The target is a NIPSNAP domain-containing protein from Chloroflexota.

Target sequence: MLFMLKETWPTKSSVDVGKVAVQILSMPLPSYVKMYGPFVTLGGDGIKVYTVYDAEKGHEEEWHKELMKQQAEHFGIEGFKSSVEVVLSVQDALPLVGLSL

Starting nanobody, numbered sequentially along the chain: QVQLQESGGGLVQAGGSLRLSCAASGTTDNILVMGWYRQAPGKERELVAGILASGIPGYADSVKGRFTISRDNAKNTVYLQMNSLKPEDTAVYYCAVRLQNLGEDSNGFKYWGQGTQVTVSS

Predicted starting complex, target first:
């Protein structure tokens, strides 16, 4: 199952976000999860980060809860925003609308 | 591929200082975080300190105020300055990295050094 993590914060919050990122990125990634990215875009208004996680079948709920717990570690950081979405590959999505690759 | 080489361990009296070094070589431009971990006999390996590519550091509560992690980007080297050492700091210290996965490495898996022994005598 593919999870899209989107994170945004104002540049002035980068040190506080970075301290949480050290803790998260320094933990072992579970063997049932693959991480792609993070991918970063920068602007005058702040930072936006995209990360894709691929959780193995049977571990989807467990990983989703862990991602939400990790986002909760950012509580109190000024202007920090995040969202977690379940997304589909093109190969999985097209049959739902009667198409194929 | 990243190769890590630790150095700077040794025997020191309580209250003393040591500086650990970790030199990274190979494909180092996709390192997200470099960290120091330690493992005491009979215990699980634990995070001591980490530093992001941006230079932002983070510390375990047990070492805050005593240990400082720093990075020399020109040398691809990370340092752990350990001050006010205690017998409880006795462990094998490991350097590790996490890589960004850009599509070629599916796990962003950490690479580990061989470890360096730190022994703090009372």
């Amino acid at each position: 199952m593919l999870f899209m993590l989107k994170e945004t914060w104002p540049t002035k919050s980068s040190v506080d976000v970075g301290k949480v990122a050290v803790q998260i990125l320094s933990m072992p990634l579970p063997s049932y999860v693959k991480m792609y990215g993070p991918f970063v875009t920068l602007g005058g208004d702040g930072i936006k980060v995209y990360t894709v996680y691929d959780a193995e079948k049977g571990h989807e709920e467990e990983w989703h809860k862990e991602l939400m717990k990790q986002q909760a570690e950012h509580f109190g950081i000024e202007g920090f925003k995040s969202s977690v979405e379940v997304v589909l590959s093109v190969q999985d999505a097209l049959p739902l609308v009667g198409l194929s690759l | 591929q990243v190769q890590l080489q630790e150095s700077g361990g040794g025997l020191v009296q309580a209250g003393g200082s040591l500086r650990l070094s970790c030199a990274a070589s190979g494909t180092t431009d996709n390192i997200l975080v470099m960290g120091w971990y330690r493992q005491a006999p009979g215990k699980e390996r634990e995070l001591v300190a980490g530093i992001l590519a941006s230079g932002i550091p983070g510390y375990a509560d047990s070492v805050k105020g005593r240990f400082t992690i720093s990075r020399d980007n020109a040398k691809n080297t990370v340092y752990l300055q350990m001050n006010s050492l205690k017998p409880e700091d006795t462990a094998v210290y490991y350097c590790a990295v996490r890589l960004q996965n850009l599509g070629e490495d599916s796990n962003g898996f950490k690479y580990w050094g061989q470890g360096t022994q730190v022994t703090v005598s009372s």

The structures and binding outcomes here are all computed predictions, with no affinity measurements behind them.

What happens if the binder takes L52E in CDR2 and N107D in CDR3? L52 rests against the target's helix at G18, A21 and V22, while N107 only grazes target L29 and V33. Predicted binding is reduced, and the starting design stays. E52 merely brushes the helix and D107 has no stable contact, so a likely cause is that a charged side chain cannot replace leucine on this nonpolar patch.

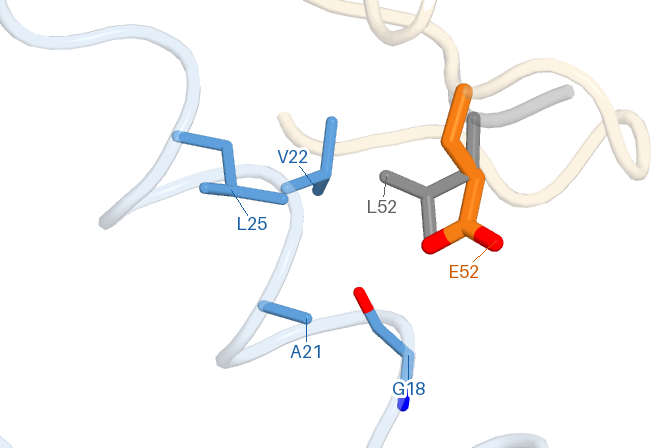
L52E beside target G18, A21, V22 and L25, with the old side chain gray, the new one orange and the target blue. In every panel, a dashed line is a polar contact in that particular model; the text follows the consensus of the predictions, so the two can differ.

How does the binder fare with V33S in CDR1 and N101E in CDR3? Its V33 touches target L25, while N101 lies against target Y36 and hydrogen-bonds to the backbone of M35 and G37. Predicted binding is greatly reduced. The variant cannot be placed reliably, so lost nonpolar contact and disturbed hydrogen bonds are only possible explanations.

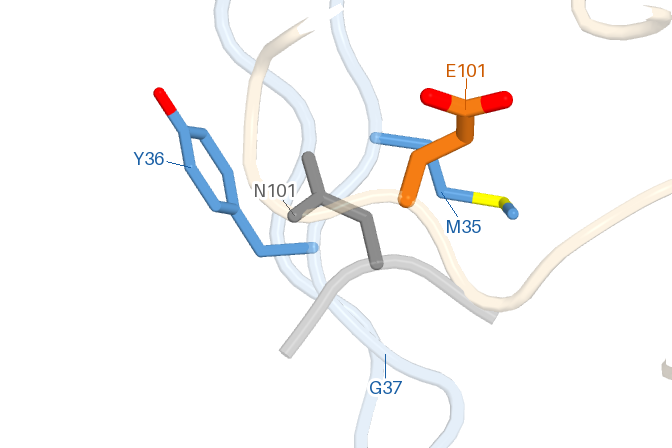
N101E with target M35, Y36 and G37.

What about I56R and G58Q in CDR2? I56 leans on target G18 and K19, and G58 just reaches V22. The pair is expected to reduce affinity sharply. Again the binding arrangement is uncertain, though arginine might be repelled by K19, and glutamine needs room that glycine does not.

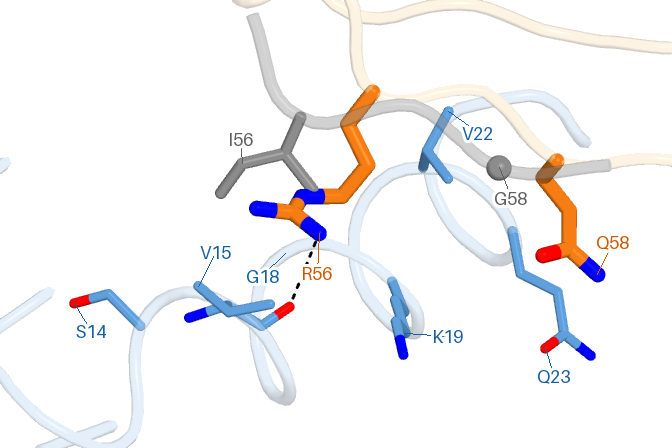
I56R and G58Q near target S14, V15, G18, K19, V22 and Q23.

What do F109R and K110L do in CDR3, where neither old residue has a lasting contact with the target? Predicted binding is greatly improved, and this becomes the best design so far. R109 lies against target S31 and hydrogen-bonds to the target backbone at L29, P30, S31 and V33, while L110 meets P28. Binder N107 also gains contact with target K34 and a backbone hydrogen bond with M35. Arginine suits a loop with exposed carbonyl oxygens and leucine suits a proline ring, so both swaps may contribute.

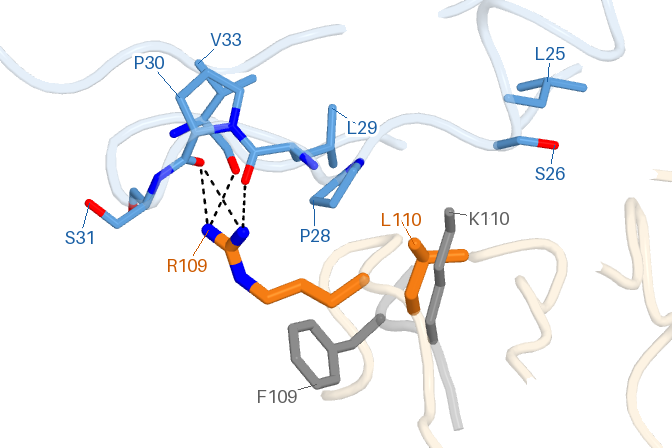
F109R and K110L along target L25, S26, P28, L29, P30, S31 and V33.

With those swaps carried forward, what follows from V33L and N107D? Binder V33 touches target L25, and N107 now sits against K34 and pairs its backbone with M35. Predicted binding is essentially unchanged, and neither swap is kept. L33 reaches target V22 and S26 as well as L25, while D107 preserves the old contacts. Touching more residues is no guarantee of a gain.

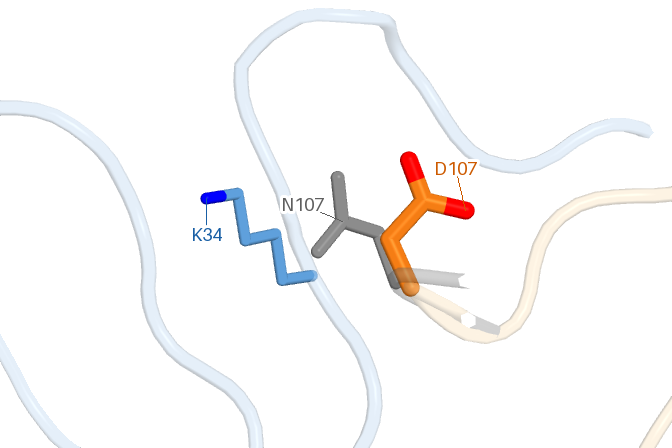
N107D beside target K34.

Suppose the swaps are L52M and R109Y, replacing the leucine on target G18, A21 and V22 and the arginine bonded along the target's loop? Predicted binding is much reduced. M52 contacts V22 and L25 instead, Y109 retains only a hydrogen bond to S31, and binder N107 loses hold of K34 and M35. Tyrosine's hydroxyl probably cannot replace arginine's spread of hydrogen-bond donors, although methionine may share the blame.

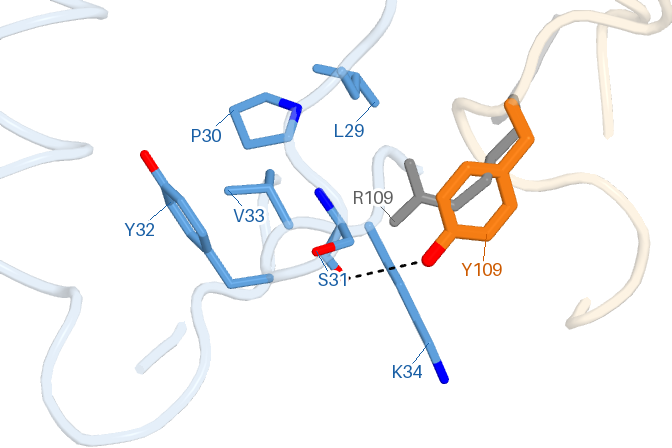
R109Y with target L29, P30, S31, Y32, V33 and K34.

Where do G108K and L110I lead in CDR3? G108 skims target L29 and M35, and L110 rests on P28. These swaps are expected to reduce affinity. I110 still meets P28, but K108 finds no stable partner. Binder N107 moves from target K34 and M35 to L29, S106 picks up M35, and N101 loses Y36. This rearrangement suggests that glycine helps the loop take its shape.

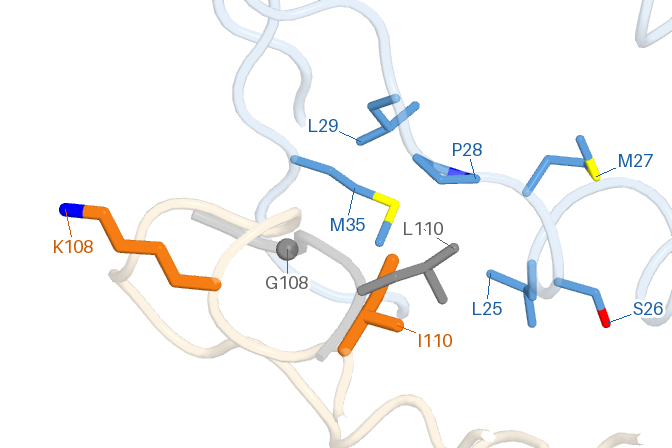
L110I and G108K near target L25, S26, M27, P28, L29 and M35.

What comes of L52V and N101D, given that L52 covers target G18, A21 and V22, and N101 engages M35, Y36 and G37? Predicted binding is heavily reduced. The shorter V52 misses G18, and D101 keeps only the backbone bond to G37. Binder I56 gains target V15, but N107 and R109 both lose hydrogen bonds. Aspartate lacks asparagine's side-chain donor, which may explain the lost bond to M35.

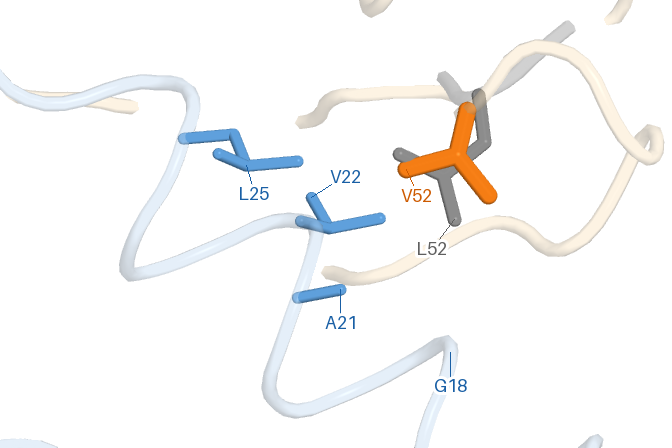
L52V facing target G18, A21, V22 and L25.

How do R98G and G108A play out in CDR3? R98 lies against target L25 and hydrogen-bonds to the backbone of L25 and M27, while G108 lightly touches L29 and M35. A large reduction in affinity is expected. Neither new residue holds a contact, the binder shifts, and its Q100, N107 and R109 lose hydrogen bonds. R98 plausibly anchors the loop by reaching carbonyls at the end of the target's helix.

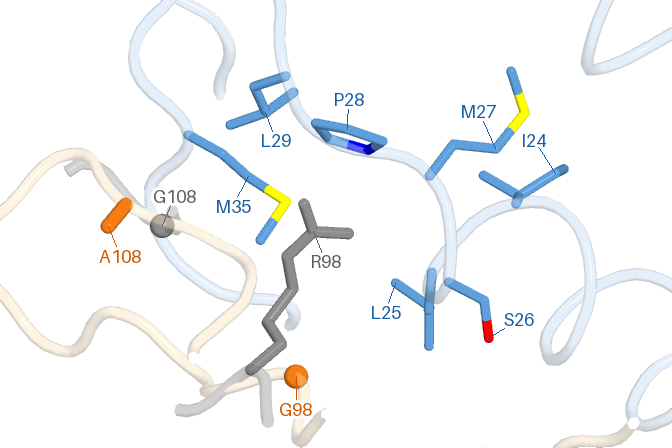
R98G and G108A with target I24, L25, S26, M27, P28, L29 and M35.

What is the effect of L102H and L110A, at the CDR3 leucines that meet target F39 and P28 respectively? Predicted binding is strongly reduced. Both contacts disappear, and binder N101, N107 and R109 each lose part of their hold. Histidine may be too polar for the phenyl ring, and alanine too short to reach the proline.

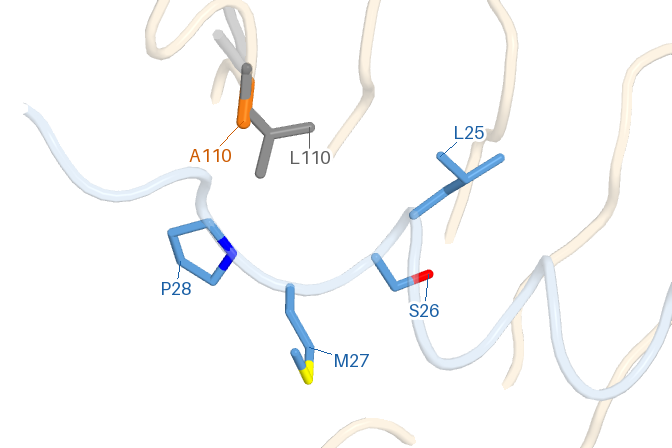
L110A near target L25, S26, M27 and P28.

What if CDR2 takes L52F and P57Y? L52 sits on target G18, A21 and V22, and P57 grazes K19 and V22. Predicted binding is reduced by a wide margin. Yet F52 keeps those contacts and adds L25, while Y57 remains peripheral. The contacts do not explain the loss, though bulky rings could strain the loop.

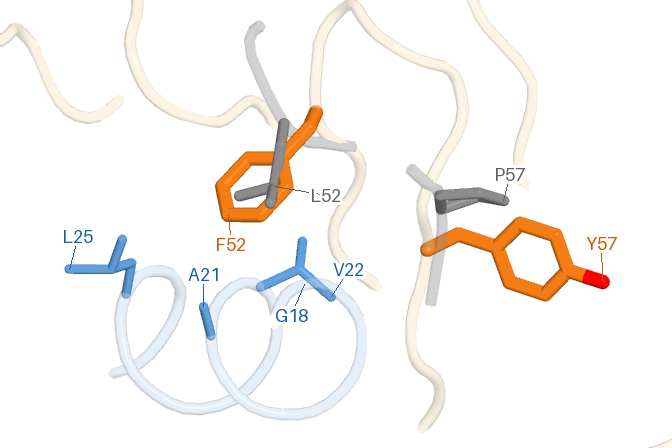
L52F beside target G18, A21, V22 and L25.

How does the interface respond to I56H and L110D, when I56 meets target G18 and K19, and L110 meets P28? The swaps are expected to reduce affinity substantially. H56 only brushes S14, G18 and V22, and D110 only brushes P28 and L29. Binder L52 trades G18 for L25, and N107 releases K34 and M35. Both positions probably do better with nonpolar side chains.

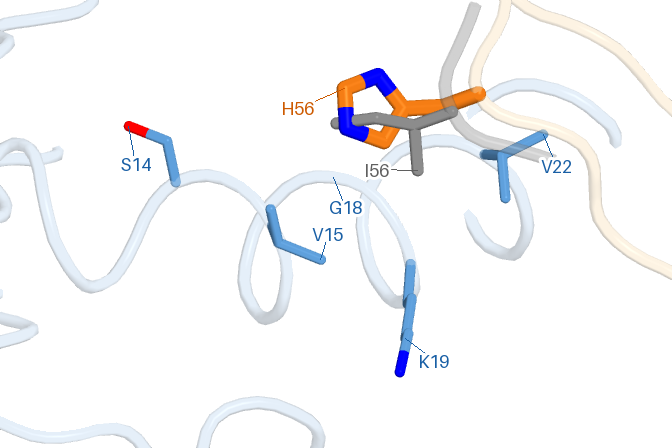
I56H near target S14, V15, G18, K19 and V22.

And G50Y in CDR2 with L102I in CDR3? G50 lies just within reach of target V22 and S26, and L102 contacts F39. Predicted binding is greatly reduced. No dependable binding arrangement emerges, so the cause is uncertain, but tyrosine may not fit where glycine faces the helix.

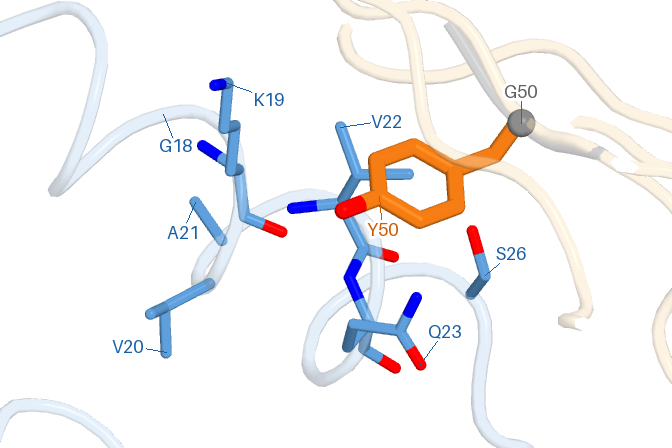
G50Y, laid onto the earlier design's pose, with target G18, K19, V20, A21, V22, Q23 and S26.

What do L52I and L102F bring, in place of the leucines on the target's G18, A21 and V22 patch and on its F39? Predicted binding is about the same, and the swaps are not adopted. I52 holds G18 and V22 but misses A21, F102 keeps F39, and binder I56 gains V15. Both swaps preserve nonpolar contact, which is probably why they are tolerated.

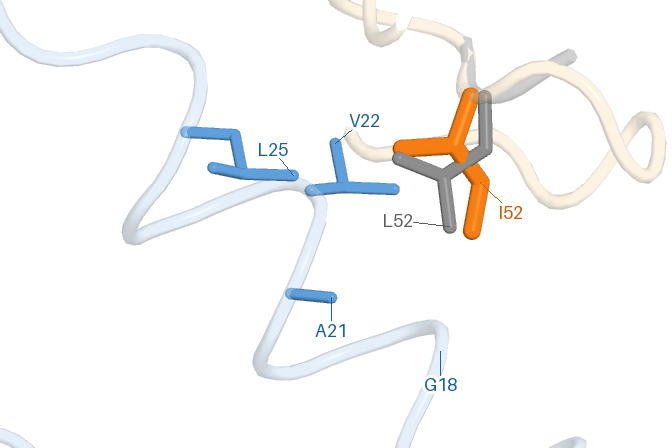
L52I facing target G18, A21, V22 and L25.

What happens with S106G and N107D in CDR3? S106 has no persistent contact, while N107 touches target K34 and shares a backbone hydrogen bond with M35. The pair is expected to enhance affinity and becomes the best design so far. G106 grazes target Y36, and D107 keeps asparagine's contacts. Glycine may ease the loop's turn, and aspartate may complement K34's charge. Since N107D brought no gain alongside V33L, glycine or the combination may be what matters.

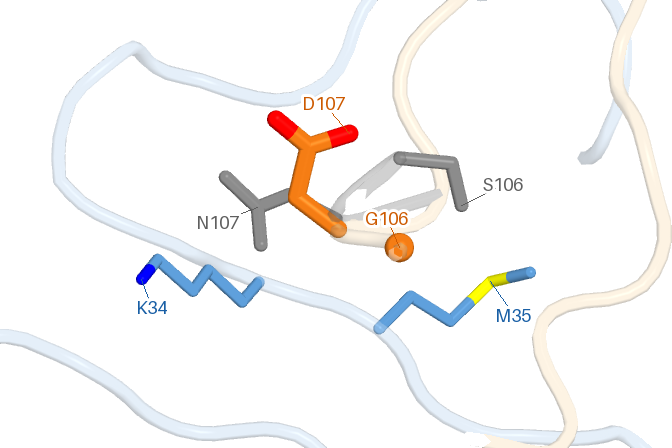
N107D and S106G with target K34 and M35.

Building on that design, how do G58N in CDR2 and L99K in CDR3 fare? G58 skims target V22, and L99 has no regular target contact. Predicted binding is reduced. N58 touches K19 and V22 and hydrogen-bonds to K19's backbone, and binder Q100 gains contact with P38, but L52 loses A21. K99 finds no partner. Asparagine may nudge CDR2 out of position, or lysine may unsettle CDR3.

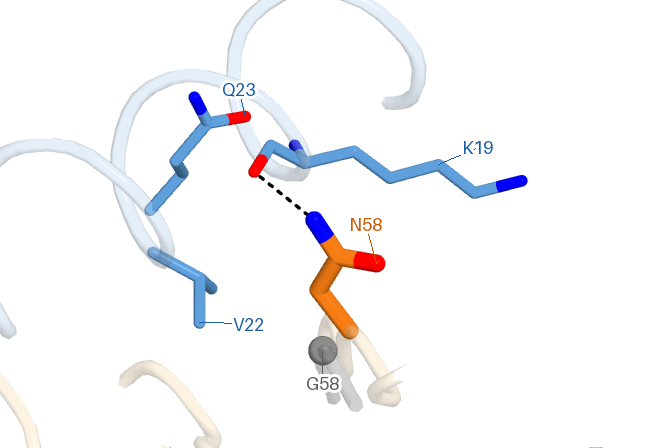
G58N beside target K19, V22 and Q23.

What about L32I in CDR1 and P57T in CDR2, where L32 rests on target P38 and P57 grazes V22? Predicted binding is effectively unchanged, so the best design so far stands. I32 keeps P38 and adds L25, and T57 only brushes K19 and V22. The first swap conserves nonpolar character, and the second probably lies too far out to matter much.

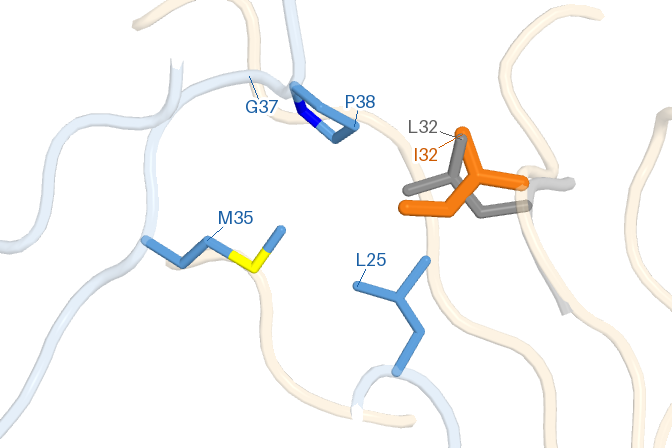
L32I with target L25, M35, G37 and P38.

How does P57T behave together with G58N, both replacing residues in slight contact with target V22? A steep reduction in affinity is expected. T57 stays peripheral and N58 again engages K19 and V22, while binder L52 loses A21 and R109 no longer rests against S31. G58N has now accompanied a loss with different partners, suggesting that glycine's small size or flexibility outweighs the added hydrogen bond.

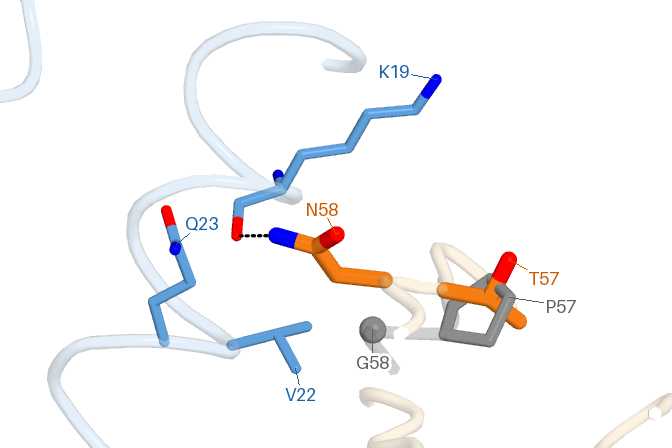
G58N and P57T near target K19, V22 and Q23.

What if P57T is paired with E104P in CDR3? P57 grazes target V22, and E104 makes no stable contact. Predicted binding is practically unchanged, and neither swap is retained. T57 brushes K19 and V22, and P104 stays clear of the target. Threonine again appears tolerated, which adds to the suspicion against G58N.

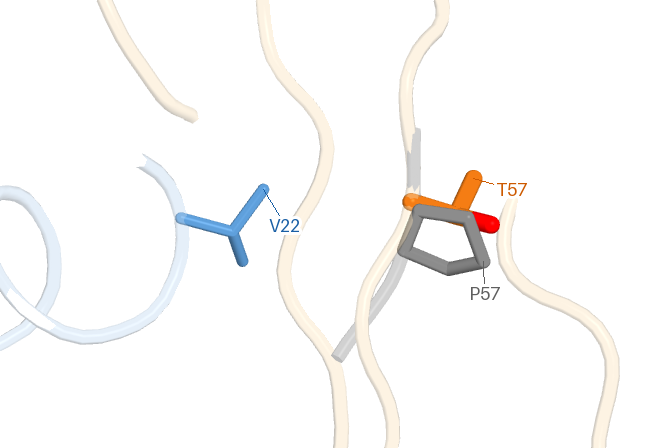
P57T beside target V22.

The best design overall carries S106G, N107D, F109R and K110L. Its predicted binding is greatly improved over the start, with moderate confidence in the modelled interface.

Final sequence: QVQLQESGGGLVQAGGSLRLSCAASGTTDNILVMGWYRQAPGKERELVAGILASGIPGYADSVKGRFTISRDNAKNTVYLQMNSLKPEDTAVYYCAVRLQNLGEDGDGRLYWGQGTQVTVSS

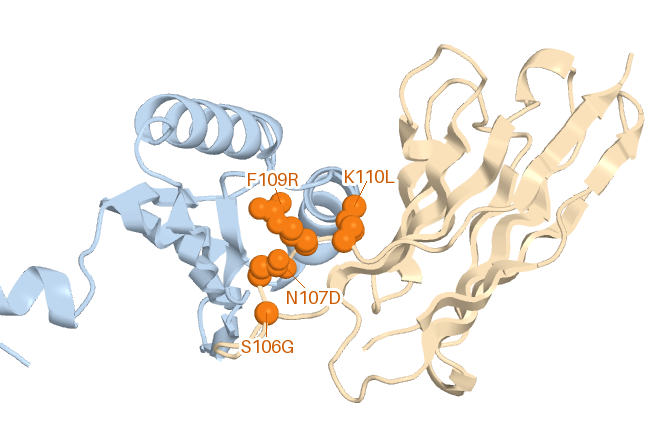
The whole final complex, with the target pale blue, the binder pale orange and side chains that differ from the start as orange spheres.

The predictions favor a binder that combines nonpolar contact with hydrogen bonds to the target's backbone. Binder L52 and I56 cover the target helix from G18 to V22, V33 meets L25, and framework L47 and Y37 meet S26. Binder L32, L102 and L110 supply nonpolar partners for target P38, F39 and P28. In CDR3, the long donors R98 and R109 reach the target backbone between L25 and V33, while Q100, N101 and D107 bond to it between M35 and P38.

Because swaps came in pairs, individual preferences remain inferences. The predictions favor keeping both arginines, asparagine at 101, leucine or isoleucine at 52, and glycine at binder positions 50, 58 and 108, with glycine at 106 beside aspartate at 107. They argue against polar or charged residues on the nonpolar patches, shortened anchoring side chains, and added bulk that gains one contact while disturbing its neighbors.